# Fitting a helical minibinder to acetyl-CoA decarbonylase/synthase subunit gamma

The site on the gamma subunit of the bacterial acetyl-CoA decarbonylase/synthase complex poses a mixed chemical problem. Methionine, aromatic rings and small aliphatic side chains lie among hydroxyls and exposed backbone groups, with an arginine and an aspartate side by side in a loop. A binder has to cover the nonpolar surface while compensating polar groups for the water they lose.

Target sequence: MLERLNIYTDPQRPMTVTQGIYEIGSPDENSPVLITTNFSLTYFIVSGEIEGSRIPSWLLIMDTEGLSVMTAWAAGKFSGDAVGMFVKKCGIEDKVKHKKIIIPGYAASISGDMEEELPGWEILIGPRDASLIPKFLKEMVK

Starting minibinder, 92 residues: SSGKGFKEFIDLAKDFFKEVFKDDPKKYNFFMDILGDFEDSDDDNNIFFLIELFDVVEYLAKEKGGEKFEKLKEKFFTIFREFLKERLKEKS

Predicted starting complex, target first:
């Protein structure tokens, strides 16, 4: 992680991750579903925390033009309707037998609009600090 | 792990968001709440928060331009580099 932050300060380094569904570990139809933005440092930090938890999970990466969660929300690119539409279209419903999704804690305010876009889904507010993701996942699956 | 620089940086970030969002109380209140939570926690190990804050300050500084916004960005970068060097030294 720390070496990746030095890469972030290099103006020629990649800033984005491809939008899609990422498998962390070997997730199955009962595994947690999390979503975040396609900022490369966000992806590396969040995927690393999930991997360290040893709880296989589906990580949805939404294209916010490479903006972090706070920035994408402020720029109007991580709204409840946009996130909800991505969840419907990305194919995650074909991979899981549940309708629970964990959103980043910084984006908690979008949950109401997201519920309207995703009837039947339970929107879980994840931690603001990604280092707390392992504890959150462990409490969720027990 | 350096608590001294985080308070100075947070105060600079408060001034920054005050200028940027003076006409947008919803966004102003959102960022002031987040900065207040971080300041109250006194948790300098929240690397994710710092990366998020760096990204939003960089984006908004670019959008606004000007010396004040560049100063805040440079201050954050200096503090963050010192924090990273300290962590790498402990790991080596």
């Amino acid at each position: 992680m720390l070496e990746r932050l030095n890469i972030y300060t290099d103006p020629q380094r990649p800033m984005t991750v491809t939008q899609g569904i990422y498998e962390i570990g070997s997730p199955d139809e009962n595994s947690p579903v999390l979503i975040t933005t396609n900022f490369s440092l966000t992806y590396f930090i969040v995927s690393g925390e999930i991997e360290g938890s040893r709880i296989p999970s589906w990580l949805l990466i939404m294209d916010t033009e490479g903006l972090s969660v706070m920035t994408a929300w402020a720029a109007g690119k991580f709204s409840g309707d946009a996130v909800g539409m991505f969840v419907k279209k990305c194919g995650i419903e074909d991979k899981v037998k549940h309708k629970k999704i964990i959103i980043p804690g910084y984006a908690a305010s979008i949950s109401g609009d997201m519920e309207e876009e995703l009837p039947g889904w339970e929107i879980l507010i994840g931690p603001r600090d990604a280092s707390l993701i392992p504890k959150f996942l462990k409490e969720m699956v027990k | 792990s350096s608590g001294k620089g985080f308070k100075e940086f947070i105060d600079l970030a408060k001034d920054f968001f005050k200028e940027v969002f003076k006409d947008d109380p919803k966004k102003y209140n959102f960022f002031m709440d987040i900065l207040g939570d971080f300041e109250d926690s006194d948790d300098d190990n929240n690397i994710f928060f710092l990366i998020e804050l760096f990204d939003v300050v960089e984006y908004l500084a670019k959008e606004k331009g000007g010396e004040k916004f560049e100063k805040l960005k440079e201050k954050f970068f200096t503090i963050f580099r010192e924090f990273l060097k300290e962590r790498l030294k402990e790991k080596s």

All structures here are computed, and so is every verdict on whether a change strengthens, weakens or maintains binding; nothing is measured.

In the starting model, binder helix 2 runs past Trp73, Tyr106 and Arg128 of the target. Binder helix 3 lies along the target's Leu67 to Thr71 and also reaches its Phe39, Leu41 and Ile45. Each mutant is made from the running best and compared with it.

## The contact faces of helices 2 and 3

F30H gives a better predicted binder than the starting design. In binder helix 2, Phe30 rests against the target's Trp73 and Tyr106. His30 keeps the contact with Trp73 and forms a hydrogen bond to the backbone of Tyr106. Nearby, binder Phe31 gains contact with target Trp73, while binder Ile34 leaves target Met70. Histidine plausibly suits this spot because it offers both a flat ring for the tryptophan and a polar nitrogen for the backbone. This mutant becomes the running best.

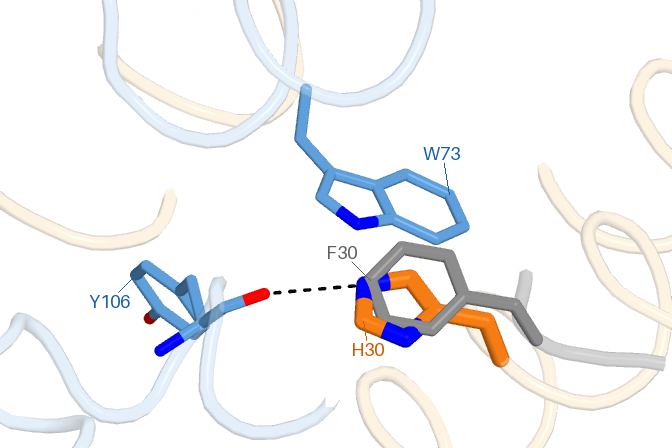
F30H beside target Trp73 and Tyr106, with the old side chain in gray, the new one in orange and the target's residues in blue. In every panel, a dashed line is a polar contact in that particular model; the description keeps to bonds found in a majority of the models.

With V56R, predicted affinity decreases sharply. Val56, in binder helix 3, touches the target's Met70 and Thr71. Arginine retains the Thr71 contact, including a backbone hydrogen bond, but loses Met70. The binder shifts, costing its Lys27 the packing against target Trp73 and Ala74, and its His30 the new hydrogen bond. A long, charged side chain seems ill suited to this largely nonpolar patch, and the change is dropped.

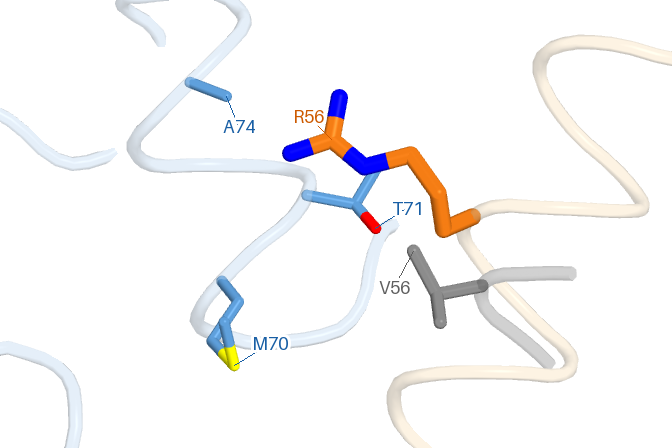
V56R with target Met70, Thr71 and Ala74.

E39G is expected to reduce affinity. Neither glutamate nor glycine at this helix 2 position keeps up a contact with the target, and the neighboring binder Phe38 actually gains contacts with target Tyr106, Arg128 and Asp129. The contacts therefore do not explain the result, although glycine's flexibility may destabilize the helix. The binder keeps Glu39.

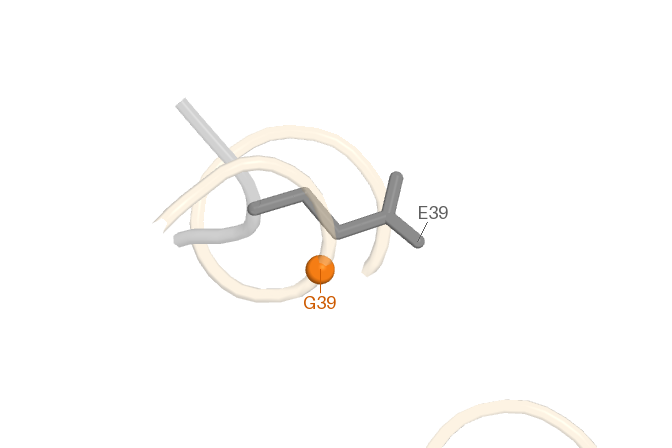
E39G, with no target residue near enough to be drawn.

The D33E mutant is less likely to bind, by the model. Binder Asp33, in helix 2, holds target Arg128 through a salt bridge and a backbone hydrogen bond. Glu33 only grazes that arginine, and the binder moves on the target. Since the charge is the same, the extra methylene probably puts the carboxylate in a less useful place. Asp33 stays.

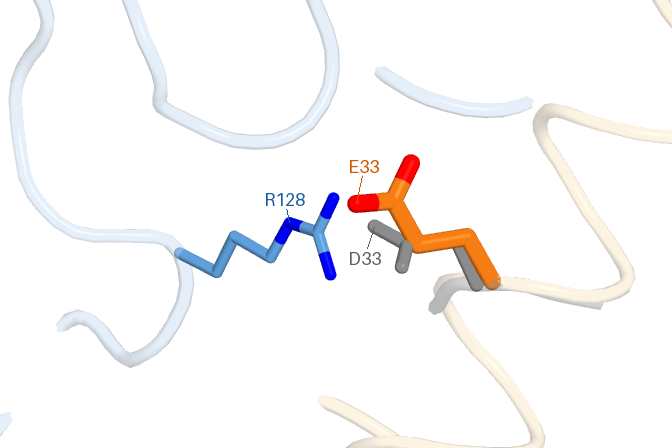
D33E with target Arg128.

Predicted affinity increases with V56L. Like valine, binder Leu56 lies against the target's Met70 and Thr71 and makes a backbone hydrogen bond to Thr71. The partners are unchanged, so they do not account for the gain on their own. Leucine may fill the space more fully while remaining nonpolar, which arginine does not. The running best now carries F30H + V56L.

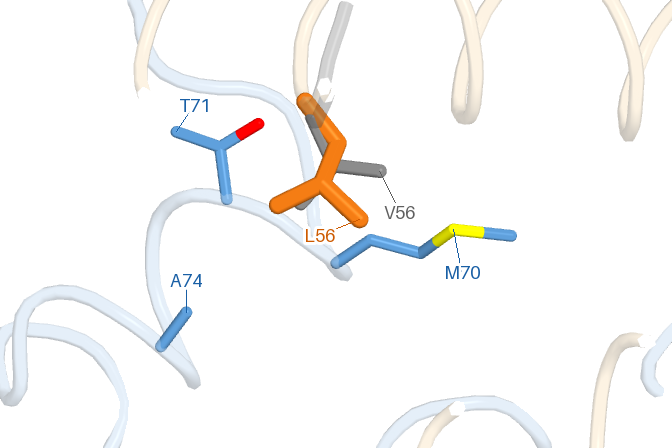
V56L with target Met70, Thr71 and Ala74.

## Between the target's Met70 and Tyr106

E52V makes a far poorer predicted binder. Glu52, in binder helix 3, forms hydrogen bonds to the target's Thr42 and Ser68 and to the backbone of its Val69 and Met70, and also leans against its Tyr106. Valine keeps only nonpolar contact with Ser68 and Met70. The binder repositions, and its Phe48 loses target Tyr106 and Ala130. The carboxylate likely satisfies backbone amides exposed at the start of a target helix, something a hydrocarbon cannot do. Glu52 is retained.

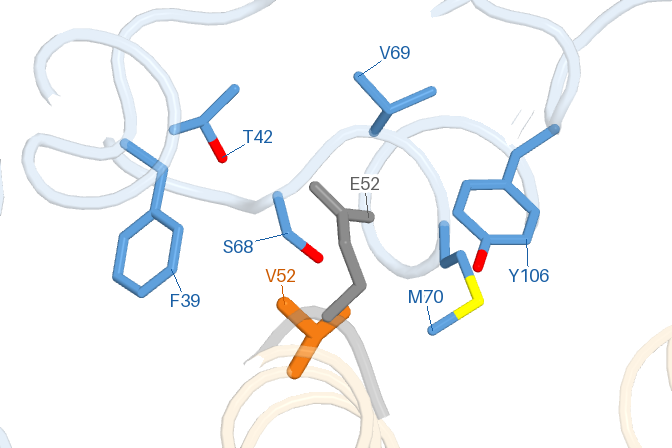
E52V among target Phe39, Thr42, Ser68, Val69, Met70 and Tyr106.

I34M is expected to reduce affinity greatly. Binder Ile34, in helix 2, sits against the target's Tyr106 and Arg128. Methionine keeps both partners and reaches target Met70 as well, so no lost contact explains the drop. One possibility is that compact, branched isoleucine fits here without the cost of ordering a long, flexible chain. The change is set aside.

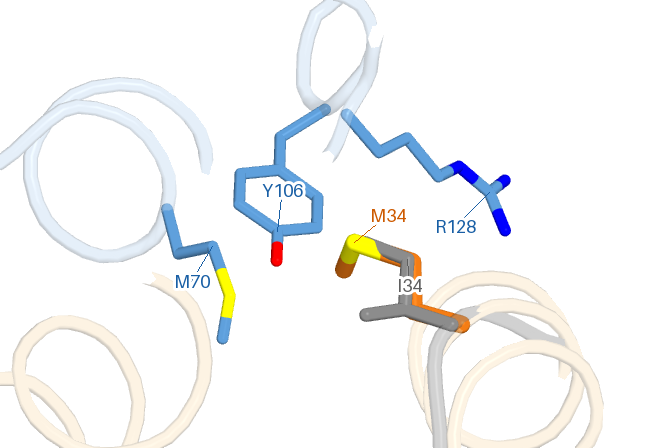
I34M with target Met70, Tyr106 and Arg128.

At the same position, I34F also yields a much poorer predicted binder. The ring meets target Met70 and Tyr106 but gives up Arg128. The binder settles differently, and despite some new contacts, its Asp33 loses the salt bridge to target Arg128 and its Phe48 parts from target Thr42 and Ile45. Both replacements for Ile34 extend to Met70 and both fare badly, which suggests limited room for a longer side chain. Isoleucine remains.

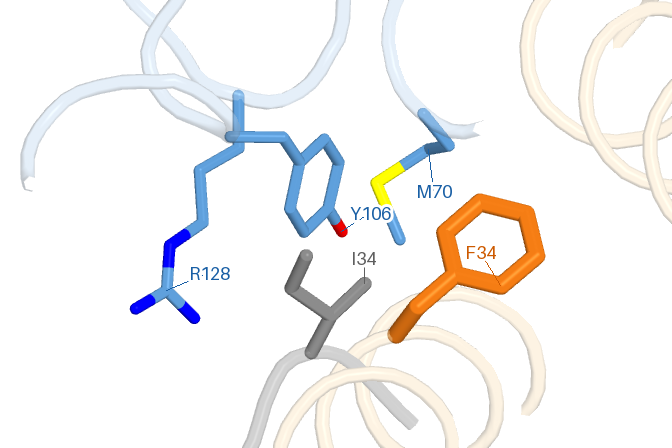
I34F with target Met70, Tyr106 and Arg128.

## Around the target's Trp73

The reversion H30F, now made alongside Leu56, is much less likely to bind, by the model. Binder Phe30 still touches target Trp73, but its ring cannot make the hydrogen bond to the backbone of target Tyr106. Binder Ile34 trades target Arg128 for Met70, and binder Leu56 loses its contact with that methionine. Histidine is thus favored over phenylalanine in both backgrounds, perhaps partly for how it lets its neighbors sit, and it stays.

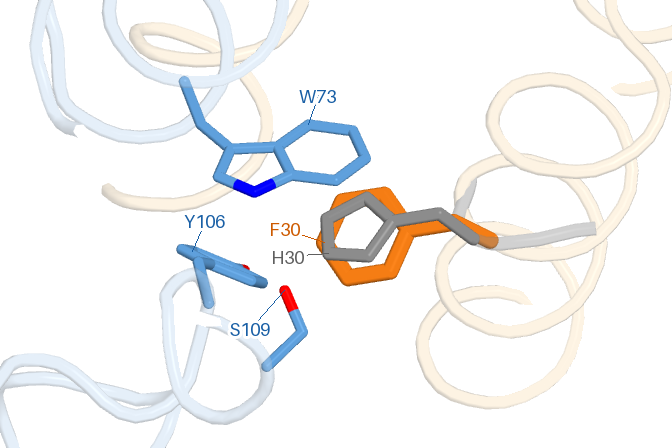
H30F with target Trp73, Tyr106 and Ser109.

For H30Y + S41L + D44L, predicted affinity decreases steeply. Binder Tyr30 preserves both the contact with target Trp73 and the hydrogen bond to the target's Tyr106 backbone. Binder positions 41, in helix 2, and 44, in the following loop, have no lasting target contact before or after. Elsewhere, the binder's Ile34, Glu52 and Phe54 lose packing against the target's Arg128, Ser68 and Tyr8, respectively. The larger ring or the new leucines could be responsible, and this mutant cannot separate them. It does show that keeping the hydrogen bond at position 30 is no guarantee. None of these changes is kept.

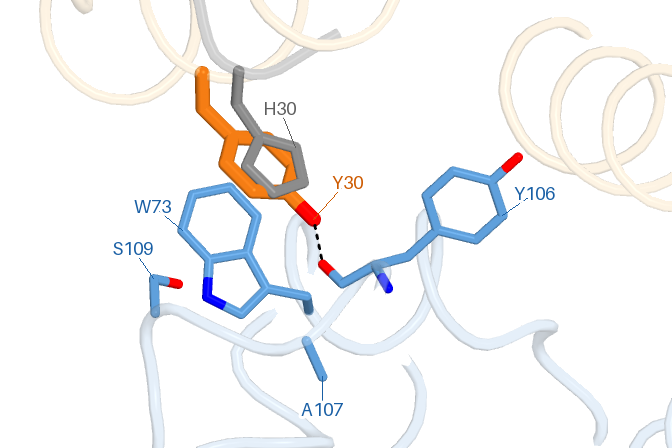
H30Y with target Trp73, Tyr106, Ala107 and Ser109.

K27F is a far poorer predicted binder than the running best. Lys27, in binder helix 2, lies along the target's Trp73 and Ala74 and forms a hydrogen bond to the Ala74 backbone. Phenylalanine retains only Trp73, and binder Phe48 also loses target Thr42. Lysine appears to do double duty, covering nonpolar surface with its methylenes while its amino group meets a carbonyl near the end of a target helix. The lysine is kept.

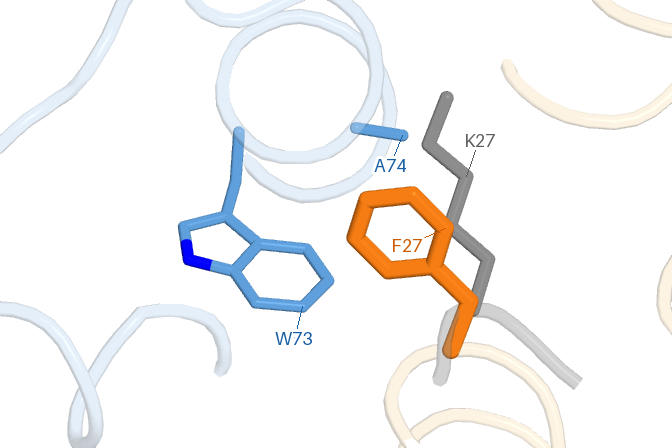
K27F with target Trp73 and Ala74.

## Helix 3 and the periphery of the interface

N46R leaves predicted affinity about the same. Asn46, in the binder loop before helix 3, touches target Asp129. Arginine might seem a natural partner for that acid, yet it finds no persistent contact. Binder Phe38 gains target Tyr106, Arg128 and Asp129, while binder Glu52 loses its hydrogen bond to target Ser68. These effects may offset each other, and the running best is unchanged.

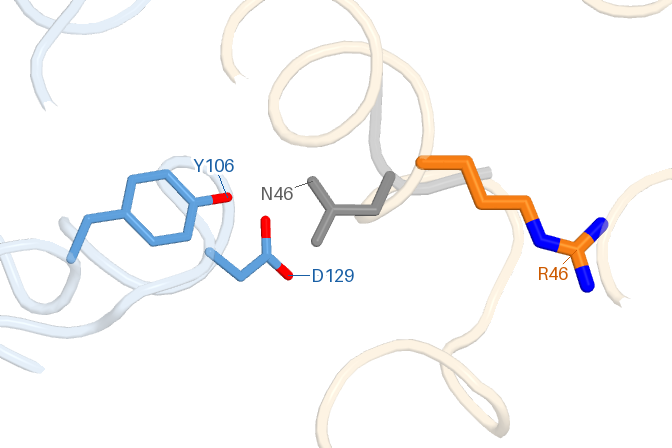
N46R with target Tyr106 and Asp129.

By the model, L53W is much less likely to bind. Leu53, in binder helix 3, only brushes target Met70, whereas tryptophan makes full contact with it. At the same time, binder Phe49 and Leu56 both lose that methionine, and binder Ile34 loses target Arg128. The bulky indole seems to win its contact by displacing neighbors that already serve the patch. It is not carried forward.

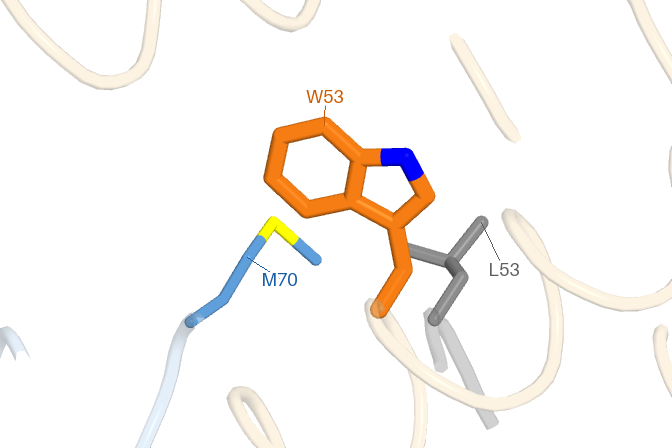
L53W with target Met70.

E58L is expected neither to enhance nor to reduce affinity appreciably. Binder Glu58, in helix 3, has a glancing contact with target Tyr8, and leucine has equally faint ones with target Arg4 and Ile7. Binder Phe38 again picks up target Tyr106, Arg128 and Asp129. Meanwhile, binder Glu52 loses its hydrogen bond to target Ser68, and binder Leu56 its packing against target Thr71. Position 58 looks peripheral, and glutamate stays.

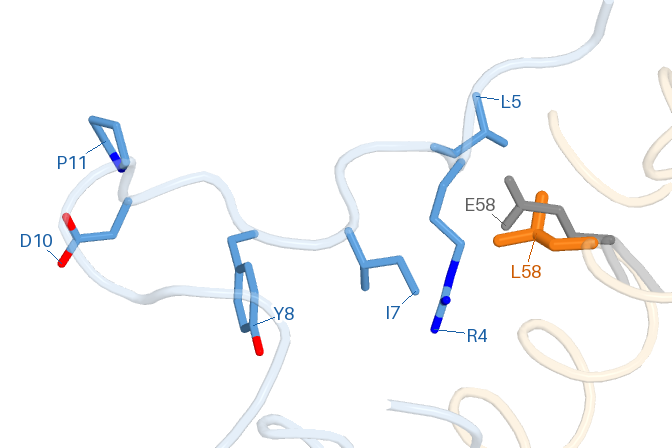
E58L with target Arg4, Leu5, Ile7, Tyr8, Asp10 and Pro11.

D42S + F48Y + R81F is expected to enhance affinity. In binder helix 3, Phe48 touches the target's Thr42, Ile45, Val46, Tyr106 and Ala130, of which Tyr48 keeps Ile45, Tyr106 and Ala130. Binder loop position 42 has no stable target contact as either residue, and position 81, in helix 4, gives up a marginal contact with target Thr9. Binder Ile51 now reaches target Ile45, and binder Glu52 gains a backbone hydrogen bond to target Ser68. Helix 3 may be seated a little better, but the gain cannot be assigned to any single change. All three enter the running best.

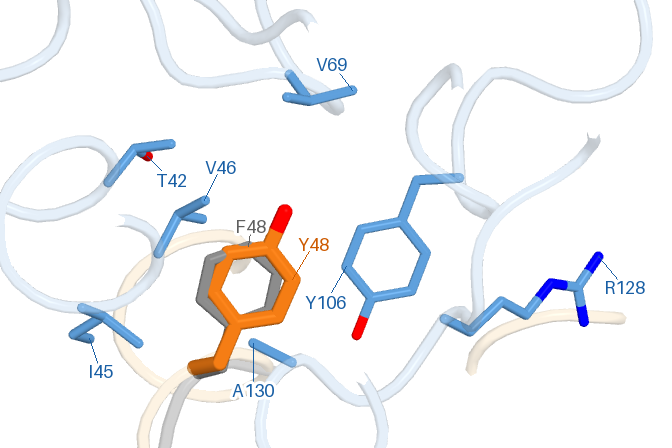
F48Y with target Thr42, Ile45, Val46, Val69, Tyr106, Arg128 and Ala130.

F49L brings a large decrease in predicted affinity. Binder Phe49, in helix 3, rests on target Met70, while leucine only skims the target's Met70 and Tyr106. Binder Ile34 comes into contact with the methionine, and binder Glu52 loses its backbone hydrogen bond to target Ser68. Aromatic rings pair well with methionine sulfur, and leucine probably lacks the reach and flat face to substitute. Phe49 is retained.

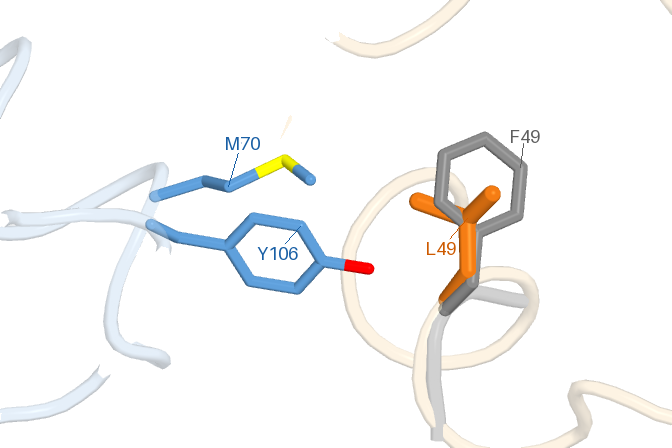
F49L with target Met70 and Tyr106.

The G3R mutant is about as likely to bind as the running best, by the model. Position 3, in binder helix 1, makes no sustained target contact as glycine or arginine. Binder Leu84 gains a contact with target Leu5, with no evident benefit. The change is not adopted.

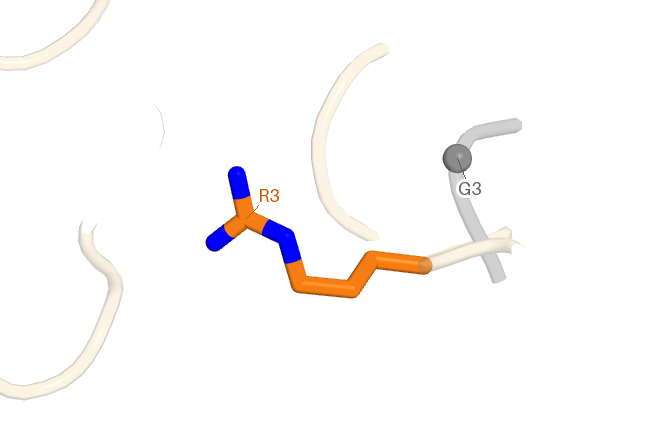
G3R, with no target residue close enough to appear.

## The whole interface

The best design overall carries F30H + D42S + F48Y + V56L + R81F. It is a far better predicted binder than the starting design, and its interface is modelled with confidence.

Final sequence: SSGKGFKEFIDLAKDFFKEVFKDDPKKYNHFMDILGDFEDSSDDNNIYFLIELFDLVEYLAKEKGGEKFEKLKEKFFTIFFEFLKERLKEKS

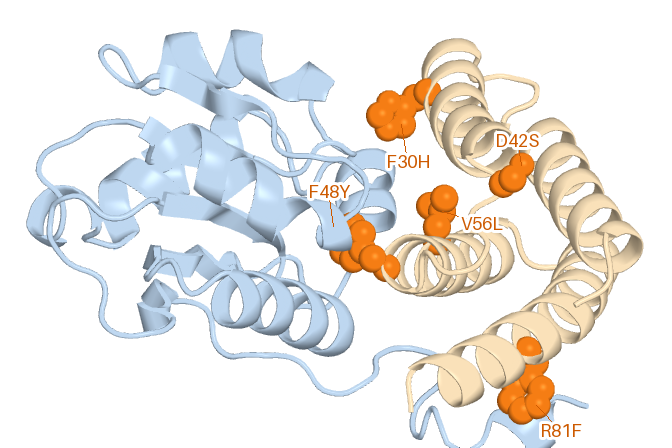
The whole final complex, with the target in pale blue, the binder in pale orange and the side chains that differ from the start as orange spheres.

On binder helix 3, the predictions favor a polar anchor surrounded by well-fitted nonpolar side chains. Glu52 supplies a carboxylate for the target's Thr42 and the backbone of its Val69 and Met70. Around that methionine, the binder does best with an aromatic ring at 49 and leucine at 56. Binder Tyr48 covers target Ile45, Tyr106 and Ala130, though it is supported only as part of a combined change. The binder's Ile51, Asp55 and Tyr59 complete this face, with Asp55 hydrogen bonding to target Ser68 and Thr71, but no mutant tests them.

On binder helix 2, the predictions favor Lys27 and His30, each of which combines contact with target Trp73 and a hydrogen bond to the target backbone. They also favor a compact isoleucine at 34 and the short acid Asp33, which joins binder Asp37 in pairing with target Arg128.

By the same predictions, a binder should avoid longer or bulkier side chains at 34 and 53, arginine at 56, a longer acid at 33, glycine at 39 and a smaller aliphatic residue at 49. It should also avoid trading the polar groups at 27, 30 and 52 for hydrocarbon. The changes tried at 3, 46 and 58 make little difference. In these models the target rewards side chains that match its spacing and satisfy its exposed backbone, and added nonpolar bulk alone is no reliable route to higher predicted affinity.